The starting design was a 92-residue minibinder of strands and helices, for which no reliable position on the target could be predicted. The target was a PglD N-terminal domain-containing protein from Fibrobacter, of which the sequence below may be a single domain. All structures and binding outcomes described here were computed, not measured.

Target sequence: MAKEIAEAMGVFERIAFLDDSFLACHPEQATRVEGSMADLPKFAVDYRYGFVAIGNPELRRKLTEQLLQNNMTPATLVHPTAYVSPSAKLEQGCCIEPNATVQTGATLGTATFVASGAVVRHNATVGDFSHIDCNAVVQTGAVVPAATKVACNSVFNKV

Starting design: RLLILFAGGDYTLAEARRHRRRARRLLRRARRRARRRGRSQPSLEIREAEVTEIRDADGNVVGERIVMEIFVSDLDPDLLAEVAEFARDMAS

Predicted structure:
């Protein structure tokens, strides 16, 4: 079931939703209206992983912090057609979309999106909450600052 | 077995209306599925956790920043695929 979710959203190798027997939350906040943020503590008893599908980096940071404050783990999601080098280092909450490539020695900060067909080249560093948009290239050794969007079809080459 | 997704972005008023319509359709489908299975708990809940107006330099409302919280309690592959597609579309 969770594997099938991963296949629907792109297979997510770093999500253990099927192993959610260890989900925990803070029940002290369980007194809330159904369908509102107030109900999160009640449902959080059964949640261990979450994901923030928001393009705006300020909002993504805020909501990623909310996941962490509620004892949830921001999942890193990797589509099965994507390539992520074994030596790449991905922080929590990343999303690597179809046909994207993260090469040897690259580092991706928290909640970074690497969109369809984008390439993060060898030893590049991508800051937290950044978005490497479709078919963009982050050049070898380049450093993308936090909360930066590298536009579709562009090349980022700054140190 | 449960998944929480946050989905959202900055939208024109037309885009915001479109996303809300799609969310309502997904919720109706999920409620029908819950009834067929005899479950008391809905398989999908979507709510607008934050809504903020976007204004131009003259103060006119030109859009909305919307954050939806999506709670998935039933891992039906077809429903999850629709939810994932919806969340991705909102993030783009």

## Design 1: A84L

A84L gave a better predicted binder than the start and was kept. The binder now took up a defined position, with L84, in its second helix, lightly touching target V11 and L77. The longer side chain may have suited this hydrophobic pair, although such marginal contact hardly explained the whole gain.

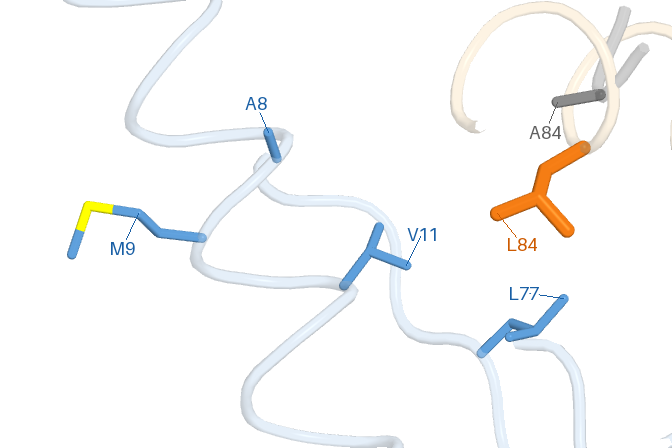
The A84L change, with the old side chain in gray, the new one in orange and target A8, M9, V11 and L77 in blue. Only one of the repeated predictions is pictured each time, with dashes for its possible hydrogen bonds; the discussion ignores those that don't recur across predictions.

## Design 2: L2W and A87L

With L2W and A87L together, predicted association with the target was far weaker than in the best design so far. Binder L2, in the first strand, had grazed target Y47, R48 and Y49, while A87, in the second helix, had grazed target A53. With both enlarged, the binder had no reliable placement, and neither change could be blamed individually.

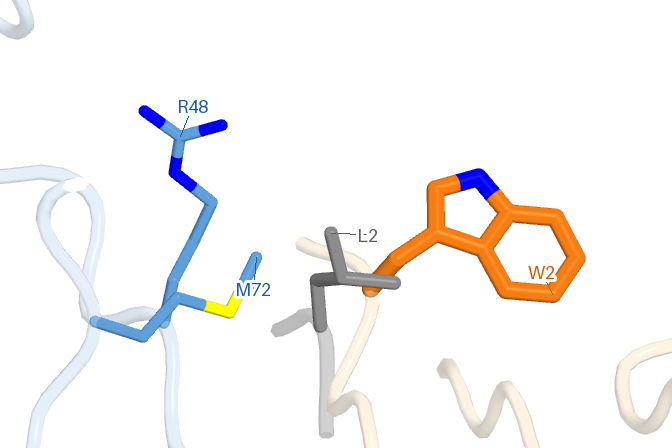
L2W laid onto the earlier design's pose, with target R48 and M72.

## Design 3: A87L

A87L alone was a large predicted setback. Replacing the alanine beside target A53 was enough to leave the binder's position unresolved, suggesting little room for leucine there. This could account for the preceding result, leaving the effect of L2W unknown.

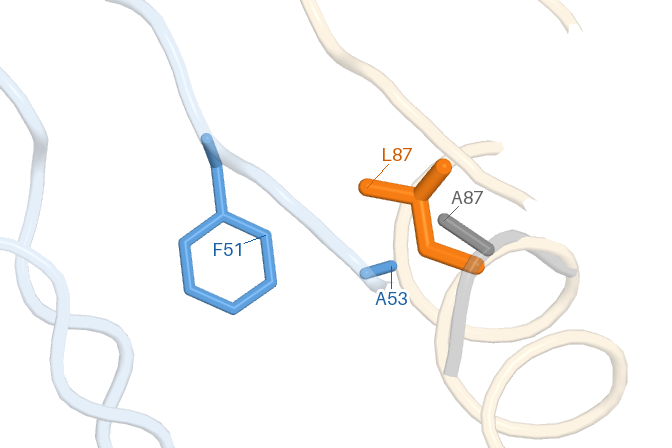
A87L laid onto the earlier design's pose, with target F51 and A53.

## Design 4: R1F

Relative to the best design so far, R1F was predicted to disfavor complex formation. The binder's N-terminal arginine had rested against target F12. Although phenylalanine could in principle stack with that ring, it made no consistent target contact, and the binder shifted.

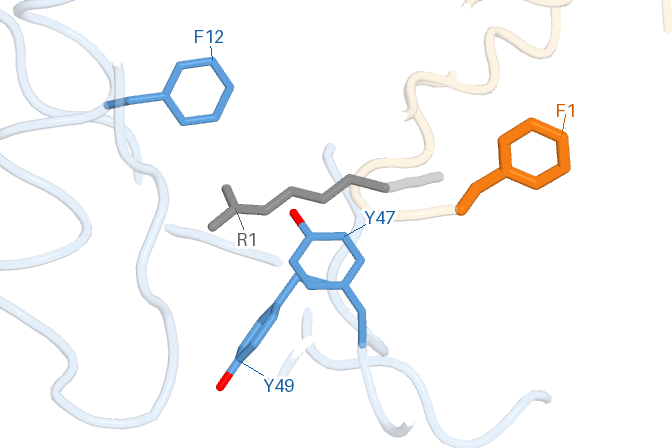
R1F with target F12, Y47 and Y49.

## Design 5: L5R and V67S

After L5R and V67S, modelled binding deteriorated sharply. Binder L5, in the first strand, had lain against target F51, and V67, in the third, against target I54. The variant could not be placed reliably. Charged and polar side chains probably suited these hydrophobic partners poorly, but their effects were not separated.

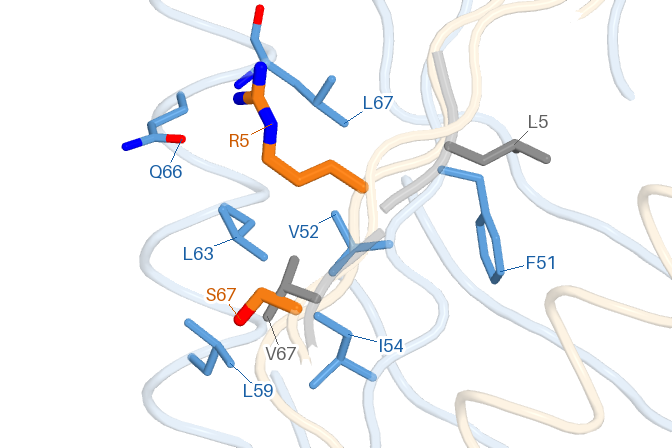
L5R and V67S laid onto the earlier design's pose, with target residues including F51, I54, L59 and L63.

## Design 6: L2K and I4L

By the model's reckoning, the variant with L2K and I4L was a stronger binder than the best design so far, and both changes were kept. Binder K2 rested against target Y47, which leucine had only brushed. L4 preserved the isoleucine's backbone hydrogen bonds to target Y49 and F51 and its contact with target M72. The binder shifted, bringing its F71 against target F43 and Y47. This added aromatic packing may have helped, but neither change could be credited alone.

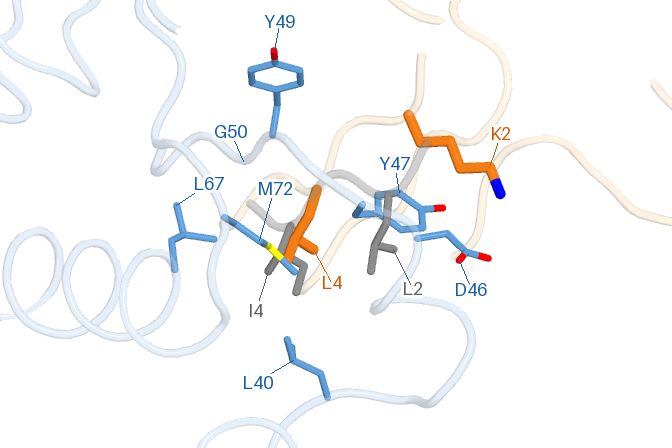
L2K and I4L with target residues including D46, Y47, Y49 and M72.

## Design 7: G8L

G8L gave a far worse predicted binder. Binder G8 had sat just within reach of target A53 and I54, and with leucine no dependable arrangement emerged. Glycine's lack of a side chain probably let this part of the first strand approach the target.

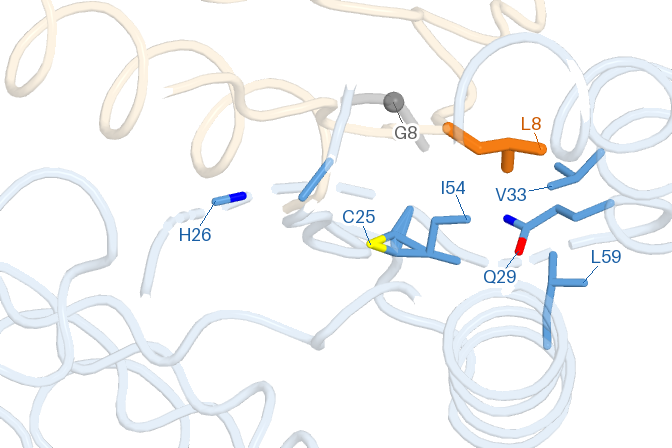
G8L with target residues including V33, I54 and L59.

## Design 8: K2N

In the K2N variant, predicted association was about as strong as in the best design so far, and lysine was retained. Asparagine kept the contact with target Y47 and hydrogen-bonded to the backbone of target D46. The binder moved, and its G8 formed a backbone hydrogen bond with target A53. These additions brought no clear advantage, so either polar residue appeared acceptable.

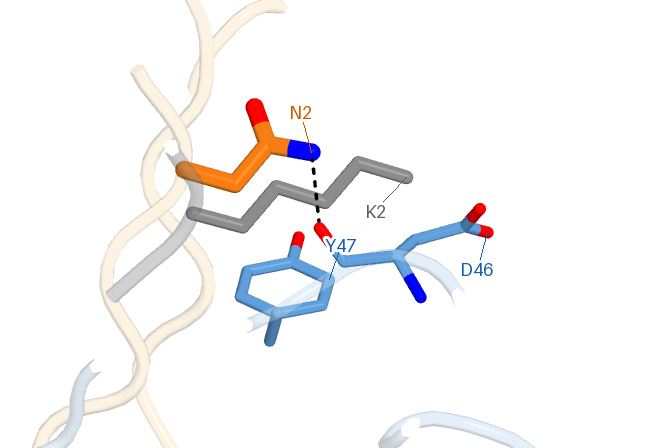
K2N with target D46 and Y47.

## Design 9: L5I

L5I was a predicted improvement and was carried forward. Leucine had packed against target F51, whereas isoleucine only skimmed target F51 and A53. Elsewhere, binder E45 met target F43, and binder V67 parted from target I54. The contacts did not clearly explain the gain, which may have reflected the preference of β-branched residues for strands.

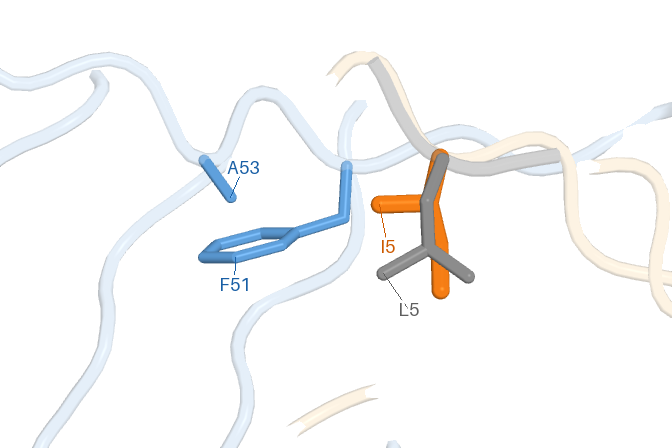
L5I with target F51 and A53.

## Design 10: A87L

Relative to the best design so far, which now included L2K, I4L and L5I, A87L was predicted to strongly disfavor complex formation. Leucine, like alanine, made only slight contact with target A53. However, the binder shifted, separating its R1 from target Y49 and its A91 from target I54, again consistent with too little space at position 87.

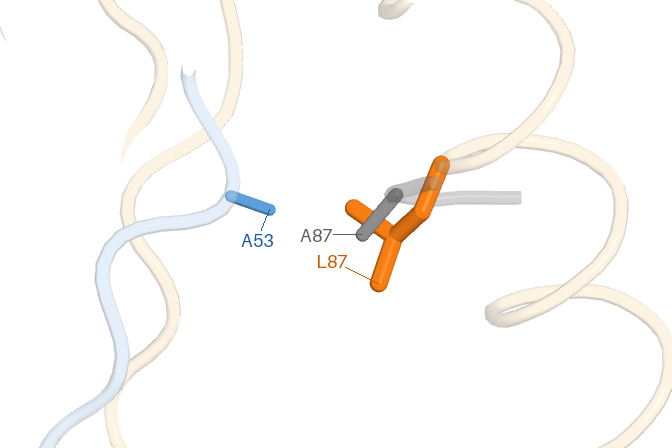
A87L with target A53.

## Design 11: R47A

After R47A, computed binding remained comparable, and the change was not kept. Binder R47, in the second strand, had hydrogen-bonded to the backbone of target D39 and leaned on target P41; alanine had no lasting contact. The repositioned binder also lost the contact between its R1 and target Y49. Possibly in compensation, binder D78 formed a salt bridge with target K3, while binder R88 and A91 met target E97 and A53, respectively.

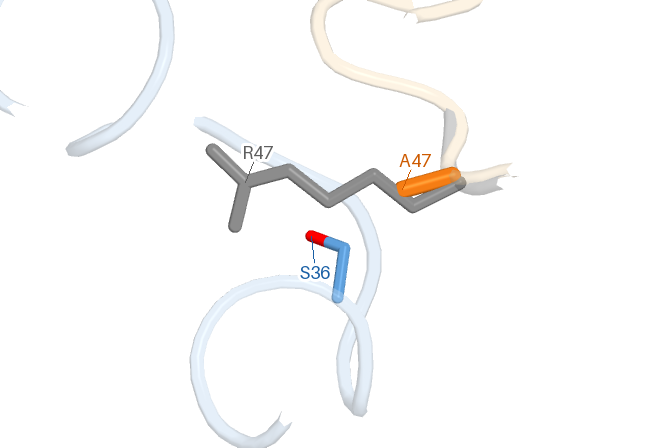
R47A with target S36, the old binder laid onto the new pose.

## Design 12: S73F

By the model's reckoning, the S73F variant was a weaker binder than the best design so far. At this third-strand position, phenylalanine only grazed target Y47, as serine had. Binder A91 gained contact with target A53, but binder R1 left target Y49, and binder K2 lost its packing and salt bridge with target D46. The ring apparently disturbed nearby interactions while adding little.

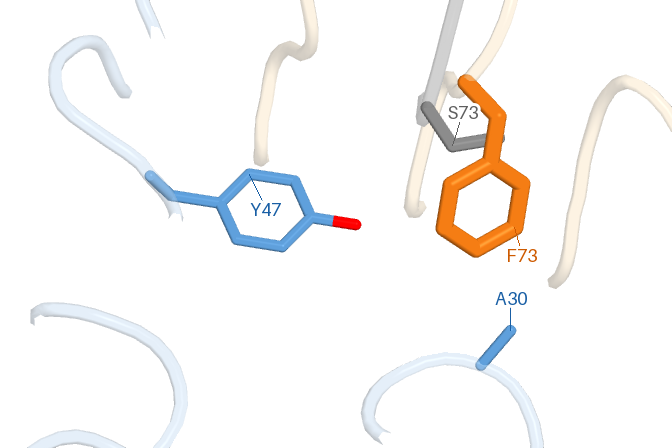
S73F with target A30 and Y47.

## Design 13: L3V

L3V gave a worse predicted binder. In the binder's first strand, leucine had covered target Y49 and G50, whereas valine met target F12 and Y49. Binder R1 also lost contact with target Y49. Leucine's reach may have mattered more here than valine's preference for strands.

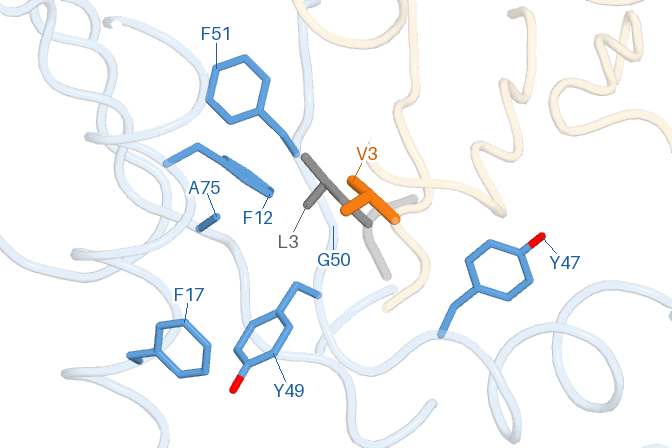
L3V with target residues including F12, Y49 and G50.

## Design 14: V67A

In the V67A variant, association was predicted to be far weaker than in the best design so far. Binder V67 had by now settled against L59 and L63 on a target helix, but alanine merely brushed target V33 as the binder shifted. Binder I5 gained packing against target F51, while binder R1 and R65 left target Y49 and L59, respectively. Alanine was probably too small to maintain the hydrophobic packing, and may also have weakened the strand.

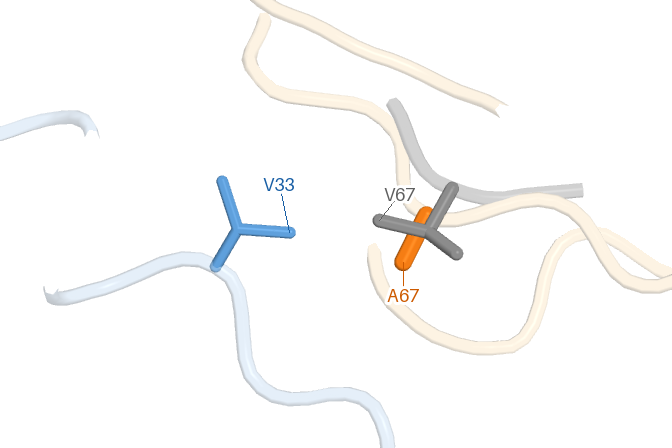
V67A with target V33, the old binder laid onto the new pose.

## Design 15: R1N

R1N was a predicted improvement and was kept. Arginine had formed a salt bridge with target D20 and rested on target Y49, whereas asparagine had no regular partner. As the binder moved, its G8 formed a backbone hydrogen bond with target A53, its R88 met target E97, and its A91 met target A53. Binder R65 and V67 lost contact with target L59 and L63, respectively. The benefit was presumably indirect, and releasing the terminus could not alone explain it, since R1F had also done so and fared worse.

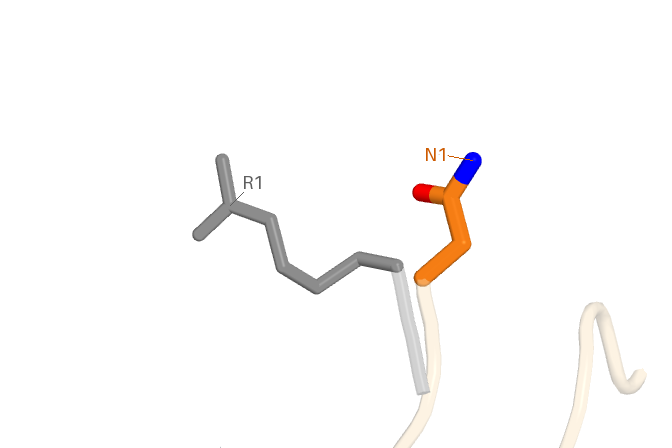
R1N, the old binder laid onto the new pose, with no target residue near enough to be drawn.

## Design 16: A49Y

Relative to the best design so far, A49Y was predicted to leave complex formation essentially unaffected, and it was not kept. Binder A49, in the second strand, had lightly touched target S36. Tyrosine reached target L63 and the binder shifted, but the new contact brought no evident net benefit.

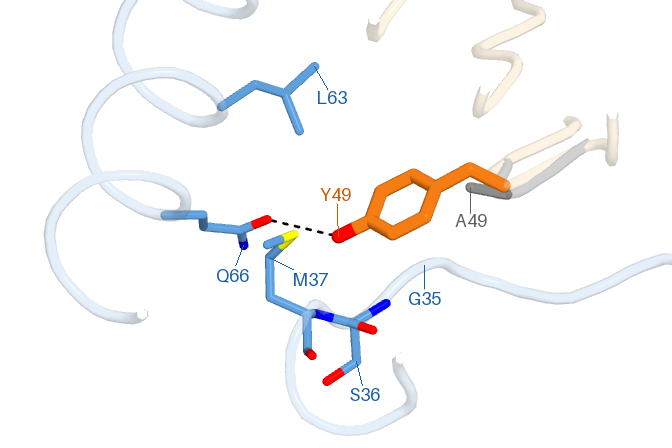
A49Y with target residues including S36, L63 and Q66, the old binder laid onto the new pose.

## Final design and target preferences

Design 15 was the best overall. It combined R1N, L2K, I4L, L5I and A84L and was predicted to bind far better than the start.

Final design: NKLLIFAGGDYTLAEARRHRRRARRLLRRARRRARRRGRSQPSLEIREAEVTEIRDADGNVVGERIVMEIFVSDLDPDLLAEVLEFARDMAS

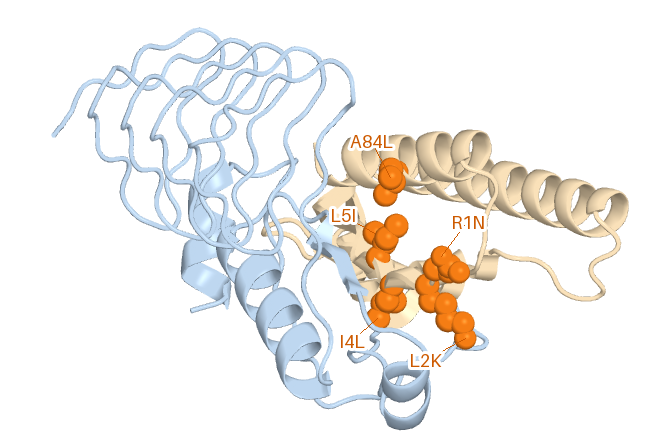
The final complex, with the target in pale blue, the binder in pale orange and side chains that differ from the start as orange spheres.

The predictions favored a binder whose first strand paired with the target strand from Y49 to A53, through backbone hydrogen bonds from binder L4, F6 and G8. Hydrophobic side chains flanked this pairing: binder L3 lay on target Y49 and G50, L4 on target M72, and F6 on target V52, L63 and L67. Binder F71 added aromatic contact with target F43 and Y47, and the small A91 fitted against target A53 and I54. Binder K2 and R88 formed salt bridges with target D46 and E97, respectively, although asparagine had served about as well at position 2.

Among the binder residues compared, the predictions preferred leucine at 3 and 84, isoleucine at 5, valine at 67 and asparagine at 1, even though only position 3 of these was among the main final contacts. They disfavored added bulk at G8, A87 and S73, phenylalanine at position 1, and shorter side chains at 3 and 67. The changes tried at binder positions 47 and 49 made little predicted difference.